# Mutating a minibinder against Acetobacter single-stranded DNA-binding protein

Target sequence: MMSGSVNRVILIGNLGADPVLATRDDIDMRTASFPLATSESWSDSGSGRRKQKREWHQVVCLDARVVRVVEHGCRKGAQVMIEGRLRTREWTDEQGVRAKRTEIVIDGPGCDLRVLEPARGGRPTRDRRRRRTPYADQ

Starting minibinder: QEDPEALFYELQILADREIKDKKLQKIIKKHGGEFEKMLKDPEFRKVMSEKVPKFMKVYERYEKKKAAQ

The target is a single-stranded DNA-binding protein from Acetobacter, and the site lies mostly on its strands. Target Val20, Phe34, Pro35 and Trp56 offer nonpolar surface, alongside polar Gln58 and positively charged Arg54, Arg89 and Arg101. The 69-residue binder meets this surface mainly through its first helix. All structures and binding effects described here are computed, not measured.

Variant 1 is Glu10Gly/Lys29Met. In the starting binder, Glu10 on the first helix rests against target Ala17, and Lys29 on the second against target Asp93. The pair is predicted to destabilize the complex greatly. No reliable binding arrangement emerges. Glycine may loosen the helix, and methionine removes a positive charge beside an acidic residue, but their effects cannot be separated.

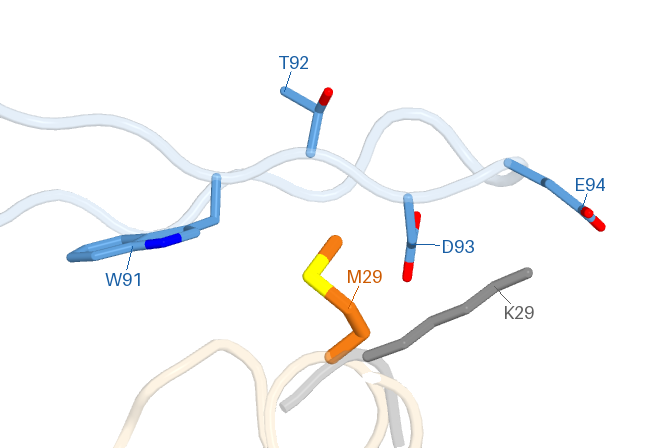
Lys29Met overlaid on the earlier pose near target Trp91 and Asp93, with the old side chain gray, the new one orange and target residues blue. The close-ups each come from a single predicted structure, whose polar contacts are dashed; the text follows the consensus of the predictions, so the two can differ.

Variant 2 makes Leu14Val, shortening a first-helix side chain that lies against target Val20. Predicted binding is essentially unchanged, and the start remains the running best. Valine only grazes Val20, while binder Ile13 gains contact with target Pro35 and binder Asp16 loses its salt bridge to target Arg89. These changes may roughly cancel.

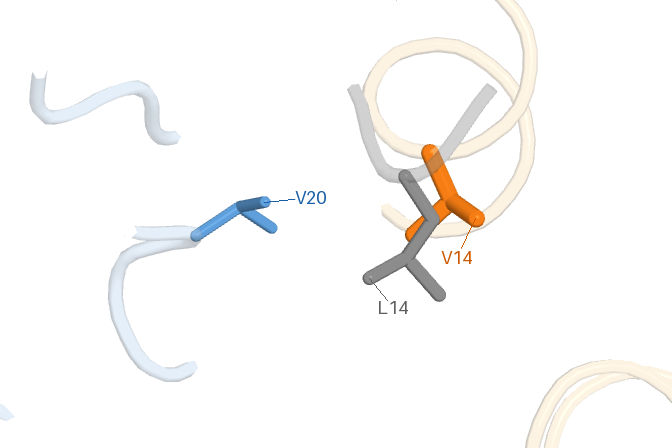
Leu14Val beside target Val20.

Variant 3, Leu14Pro/Lys29Arg, replaces the residues touching target Val20 and Asp93, respectively. It is expected to be a much weaker binder, and its position on the target is uncertain. Proline is the likelier culprit, since it breaks helical hydrogen bonding while arginine preserves the charge, though neither is tested alone.

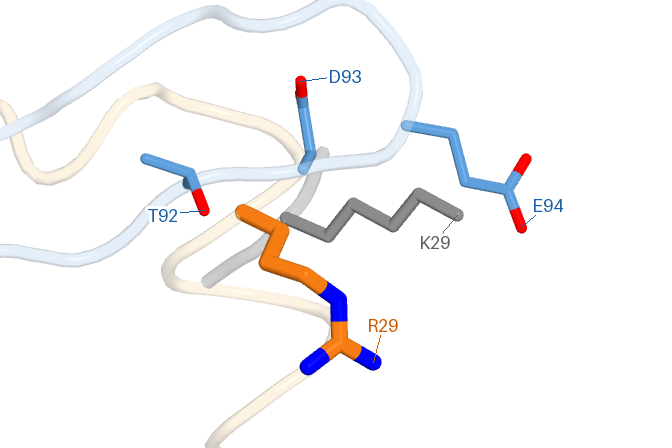
Lys29Arg overlaid on the earlier pose near target Thr92, Asp93 and Glu94.

Variant 4 uses Lys29Glu alone to reverse the charge next to target Asp93. The modelled interface deteriorates sharply, leaving no dependable contacts to inspect. Repulsion between glutamate and the target's acidic loop is a plausible cause.

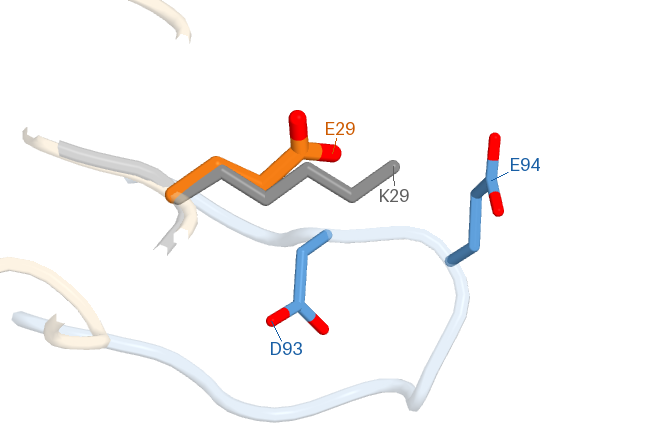
Lys29Glu overlaid on the earlier pose beside target Asp93 and Glu94.

Variant 5, Gly33Thr, adds a side chain where a binder loop brushes target Ala99. The result is a far poorer predicted binder with no well-defined placement. The loop may need a backbone shape or tight spacing that suits glycine.

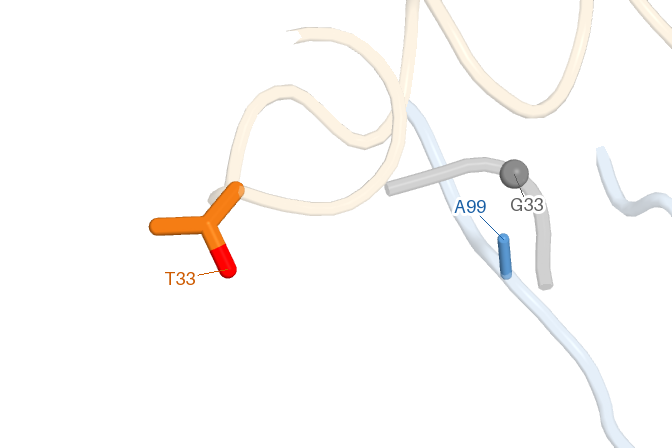
Gly33Thr overlaid on the earlier pose near target Ala99.

Variant 6 introduces Arg17Asn in the first helix, where arginine lies across target Val20 and Ala22. This mutation is predicted to stabilize the complex greatly, and the variant becomes the running best. Asn17 forms a hydrogen bond with target Arg24, while binder Asp16 gains contact with target Trp91 and gives up its Arg89 salt bridge. A short, neutral side chain probably suits this spot better than a long, positive one near another arginine.

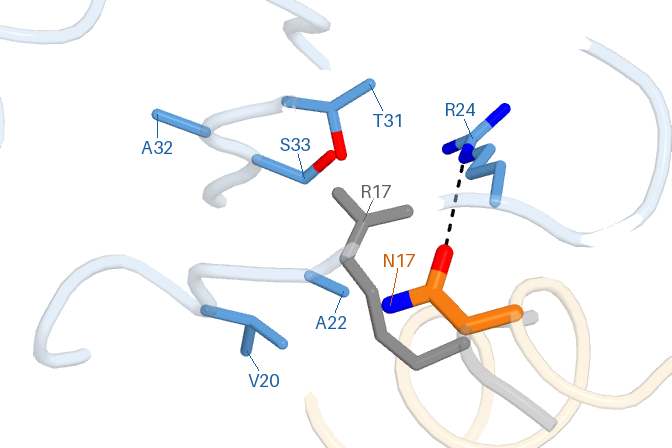
Arg17Asn among target residues including Val20, Ala22 and Arg24.

Variant 7 adds Gly33Asp to the Asn17 design, in which the loop glycine lightly touches target Arg98. A much weaker binder is expected. Asp33 finds no lasting partner, and the binder shifts. Its Asn17 and Glu18 reach target Ala22 and Val20, but Gln12 stops packing against target Arg101, and Asp16 and Ile19 leave target Trp91. As with threonine, losing glycine may distort the loop.

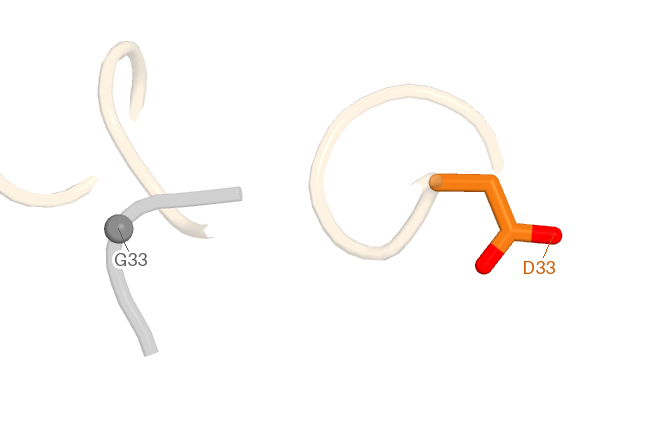
Gly33Asp, with the earlier binder overlaid on the new pose.

Variant 8 is Tyr9Phe/Asn17Gln. Binder Tyr9 sits against target Pro35 and Trp56, and Asn17 hydrogen-bonds to target Arg24. The modelled interface deteriorates. Phenylalanine keeps both ring contacts, whereas glutamine trades the hydrogen bond for contact with target Val20. That exchange could explain the decline, although the missing tyrosine hydroxyl may also matter.

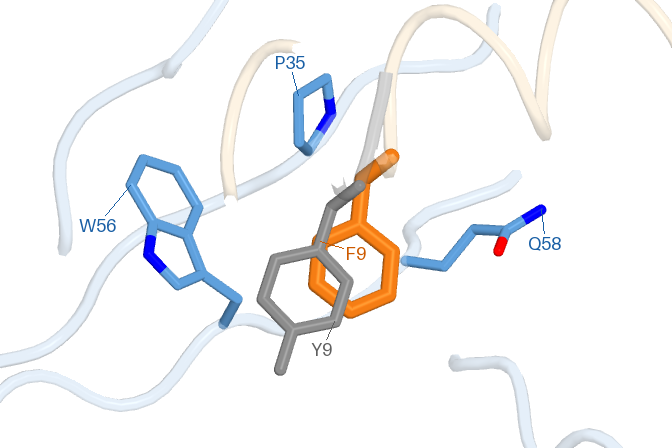
Tyr9Phe with target Pro35, Trp56 and Gln58.

Variant 9, Glu10Leu/Glu18Val, makes two first-helix positions hydrophobic. Glu10 touches target Ala17, while Glu18 has no consistent target partner. Together the mutations are predicted to destabilize the complex severely, and no clear docking arrangement remains. Removing two negative charges may reduce attraction to this arginine-rich site.

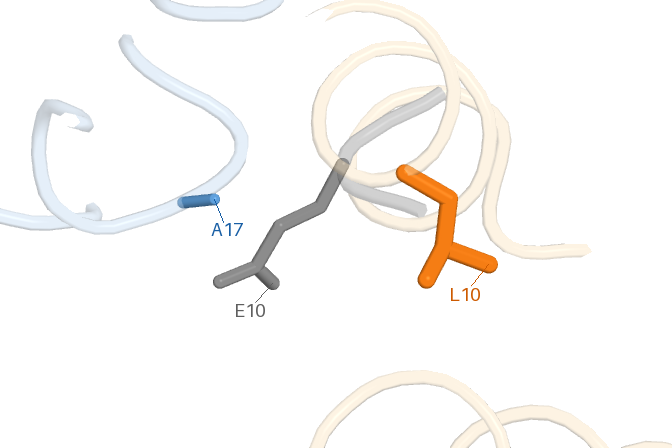
Glu10Leu overlaid on the earlier pose beside target Ala17.

Variant 10 makes Gln12Met, replacing a first-helix residue that both leans on and hydrogen-bonds to target Arg101. This is a much poorer predicted binder, and it cannot be placed with confidence. Methionine has similar reach but lacks the amide, suggesting that hydrogen bonding matters here.

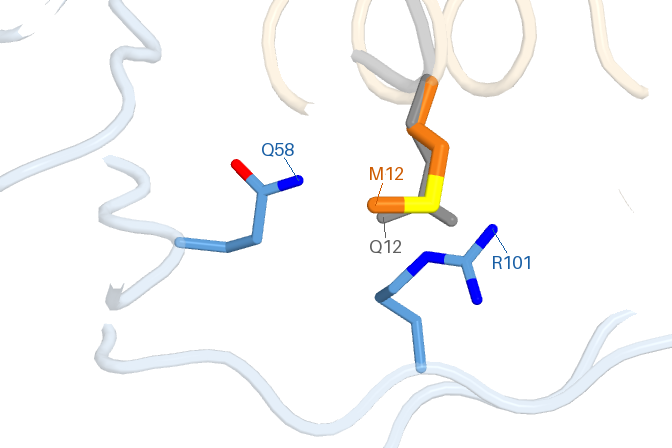
Gln12Met overlaid on the earlier pose near target Gln58 and Arg101.

Variant 11 is Asp3Ile/Asp16Met. Asp3, in the binder's opening loop, forms a salt bridge with target Arg54 and touches Trp56. Asp16 pairs with target Arg101, touches Trp91 and lies near the like-charged Glu103. The modelled interface deteriorates badly, with no trustworthy geometry left. Neither replacement can form a salt bridge, which probably outweighs any relief from repulsion by Glu103.

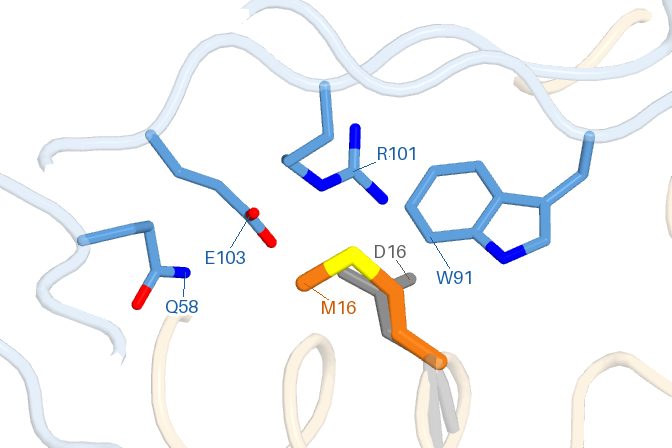
Asp16Met overlaid on the earlier pose among target Gln58, Trp91, Arg101 and Glu103.

Variant 12 is Ile13His/Lys20His. Binder Ile13 nestles among target Val20, Ser33, Phe34 and Gln58, and loop residue Lys20 meets target Asp25 and Asp26. The variant is expected to be a far weaker binder, and its contacts are unresolved. A polar ring may fit poorly in isoleucine's niche, and losing lysine's charge beside two aspartates could add to the cost.

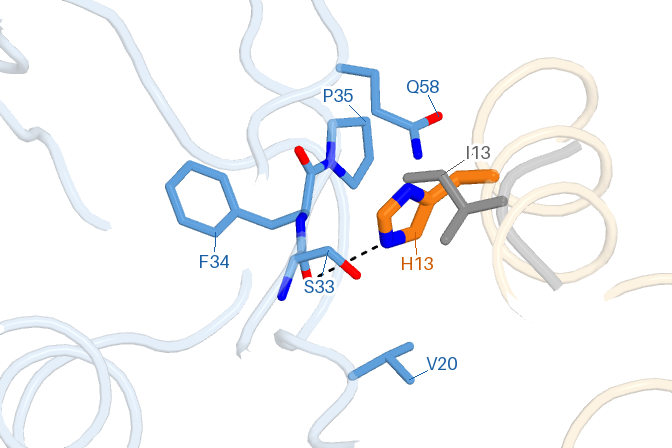
Ile13His overlaid on the earlier pose among target Val20, Ser33, Phe34, Pro35 and Gln58.

Variant 13 is Leu14Tyr/Lys65Ala. Leu14 contacts target Val20, while Lys65 on the fifth helix has no regular contact with the target. This is a better predicted binder, so both mutations join Asn17 in the running best. Tyr14 still meets Val20, and Ala65 remains without a partner. The binder shifts, losing the contacts of Asp3 with target Trp56 and Asp16 with target Trp91. The contacts do not explain the gain, and neither mutation can be credited alone.

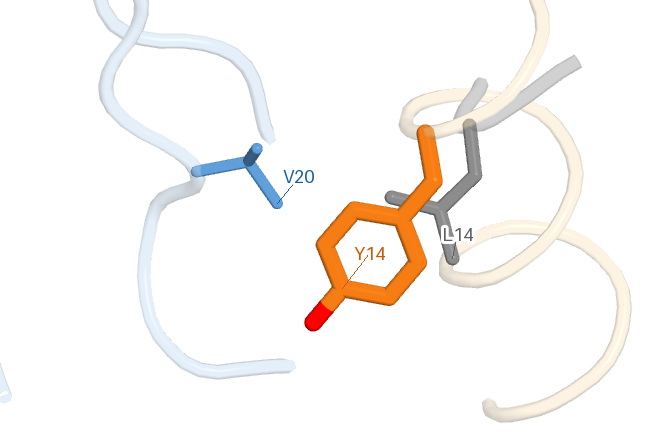
Leu14Tyr beside target Val20.

Variant 14, Glu5Asp, shortens a first-helix residue resting on target Trp56. The predicted stability of the complex is about the same, and the running best keeps Glu5. Aspartate preserves both the charge and the Trp56 contact, which probably makes the difference in length unimportant.

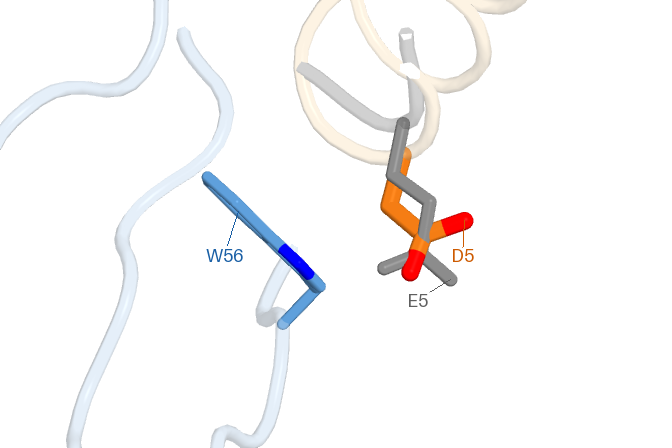
Glu5Asp beside target Trp56.

Variant 15, Asp16Glu, lengthens the acid that pairs with target Arg101 near Glu103. It is predicted to destabilize the complex substantially. The binder moves, and Glu16 makes a salt bridge and a backbone hydrogen bond with target Arg89 instead, while staying close to Glu103. Charge alone seems insufficient: aspartate's shorter reach may be what aligns it with Arg101.

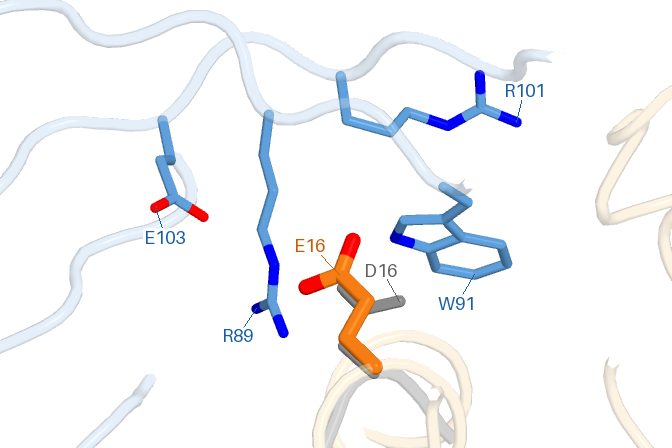
Asp16Glu with target Arg89, Trp91, Arg101 and Glu103.

Variant 16 is Glu10Ile/Gly32Phe. Binder Glu10 lies against target Ala17, and loop residue Gly32 skims target Arg98. The outcome is a far poorer predicted binder, without a settled position on the target. A bulky ring may disrupt the loop, while isoleucine removes a potentially useful charge; either or both could be responsible.

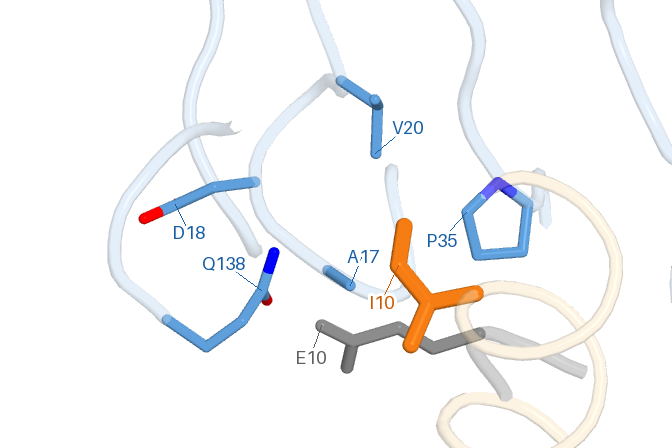
Glu10Ile overlaid on the earlier pose near target residues including Ala17, Asp18 and Val20.

The best design overall is variant 13, which carries Leu14Tyr/Arg17Asn/Lys65Ala and is expected to be a much stronger binder than the start.

Final sequence: QEDPEALFYELQIYADNEIKDKKLQKIIKKHGGEFEKMLKDPEFRKVMSEKVPKFMKVYERYEKAKAAQ

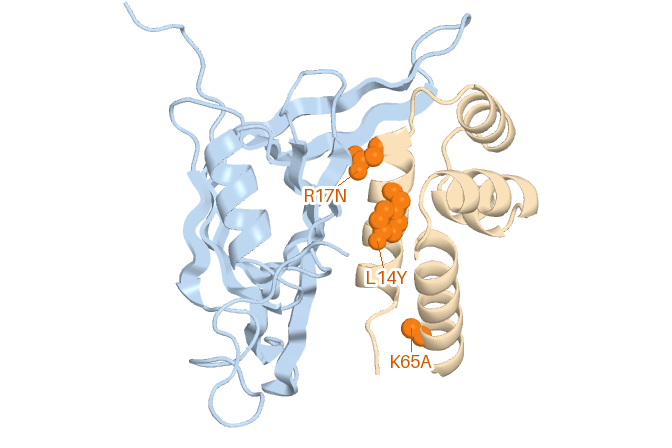
The final complex, with the target pale blue, the binder pale orange and the side chains of Leu14Tyr/Arg17Asn/Lys65Ala as orange spheres.

For this target, the predictions favor a helix with a nonpolar center and well-placed polar groups around it. In the confidently modelled final interface, small Ala6 fits against target Gly16 and Trp56, and aromatic Tyr9 covers target Pro35, Trp56 and Gln58. Ile13 fills the niche by target Val20 and Phe34, with Tyr14 also on Val20. Binder Glu2, Asp3 and Asp16 form salt bridges with target Lys76, Arg54 and Arg101, respectively, while Gln12 hydrogen-bonds to target Gln58 and rests against Arg101.

The clearest predicted gain comes from short, neutral asparagine at binder position 17, although it ends up against target Ala22 without its earlier Arg24 hydrogen bond. Position 5 accepts either acid, but position 16 prefers aspartate and position 12 prefers glutamine to methionine. The predictions argue against replacing Gly33 or reversing the charge of Lys29. On the less certain evidence of paired mutations, they also favor keeping Asp3, Glu10, Ile13 and Gly32, and leaving proline out of the binding helix.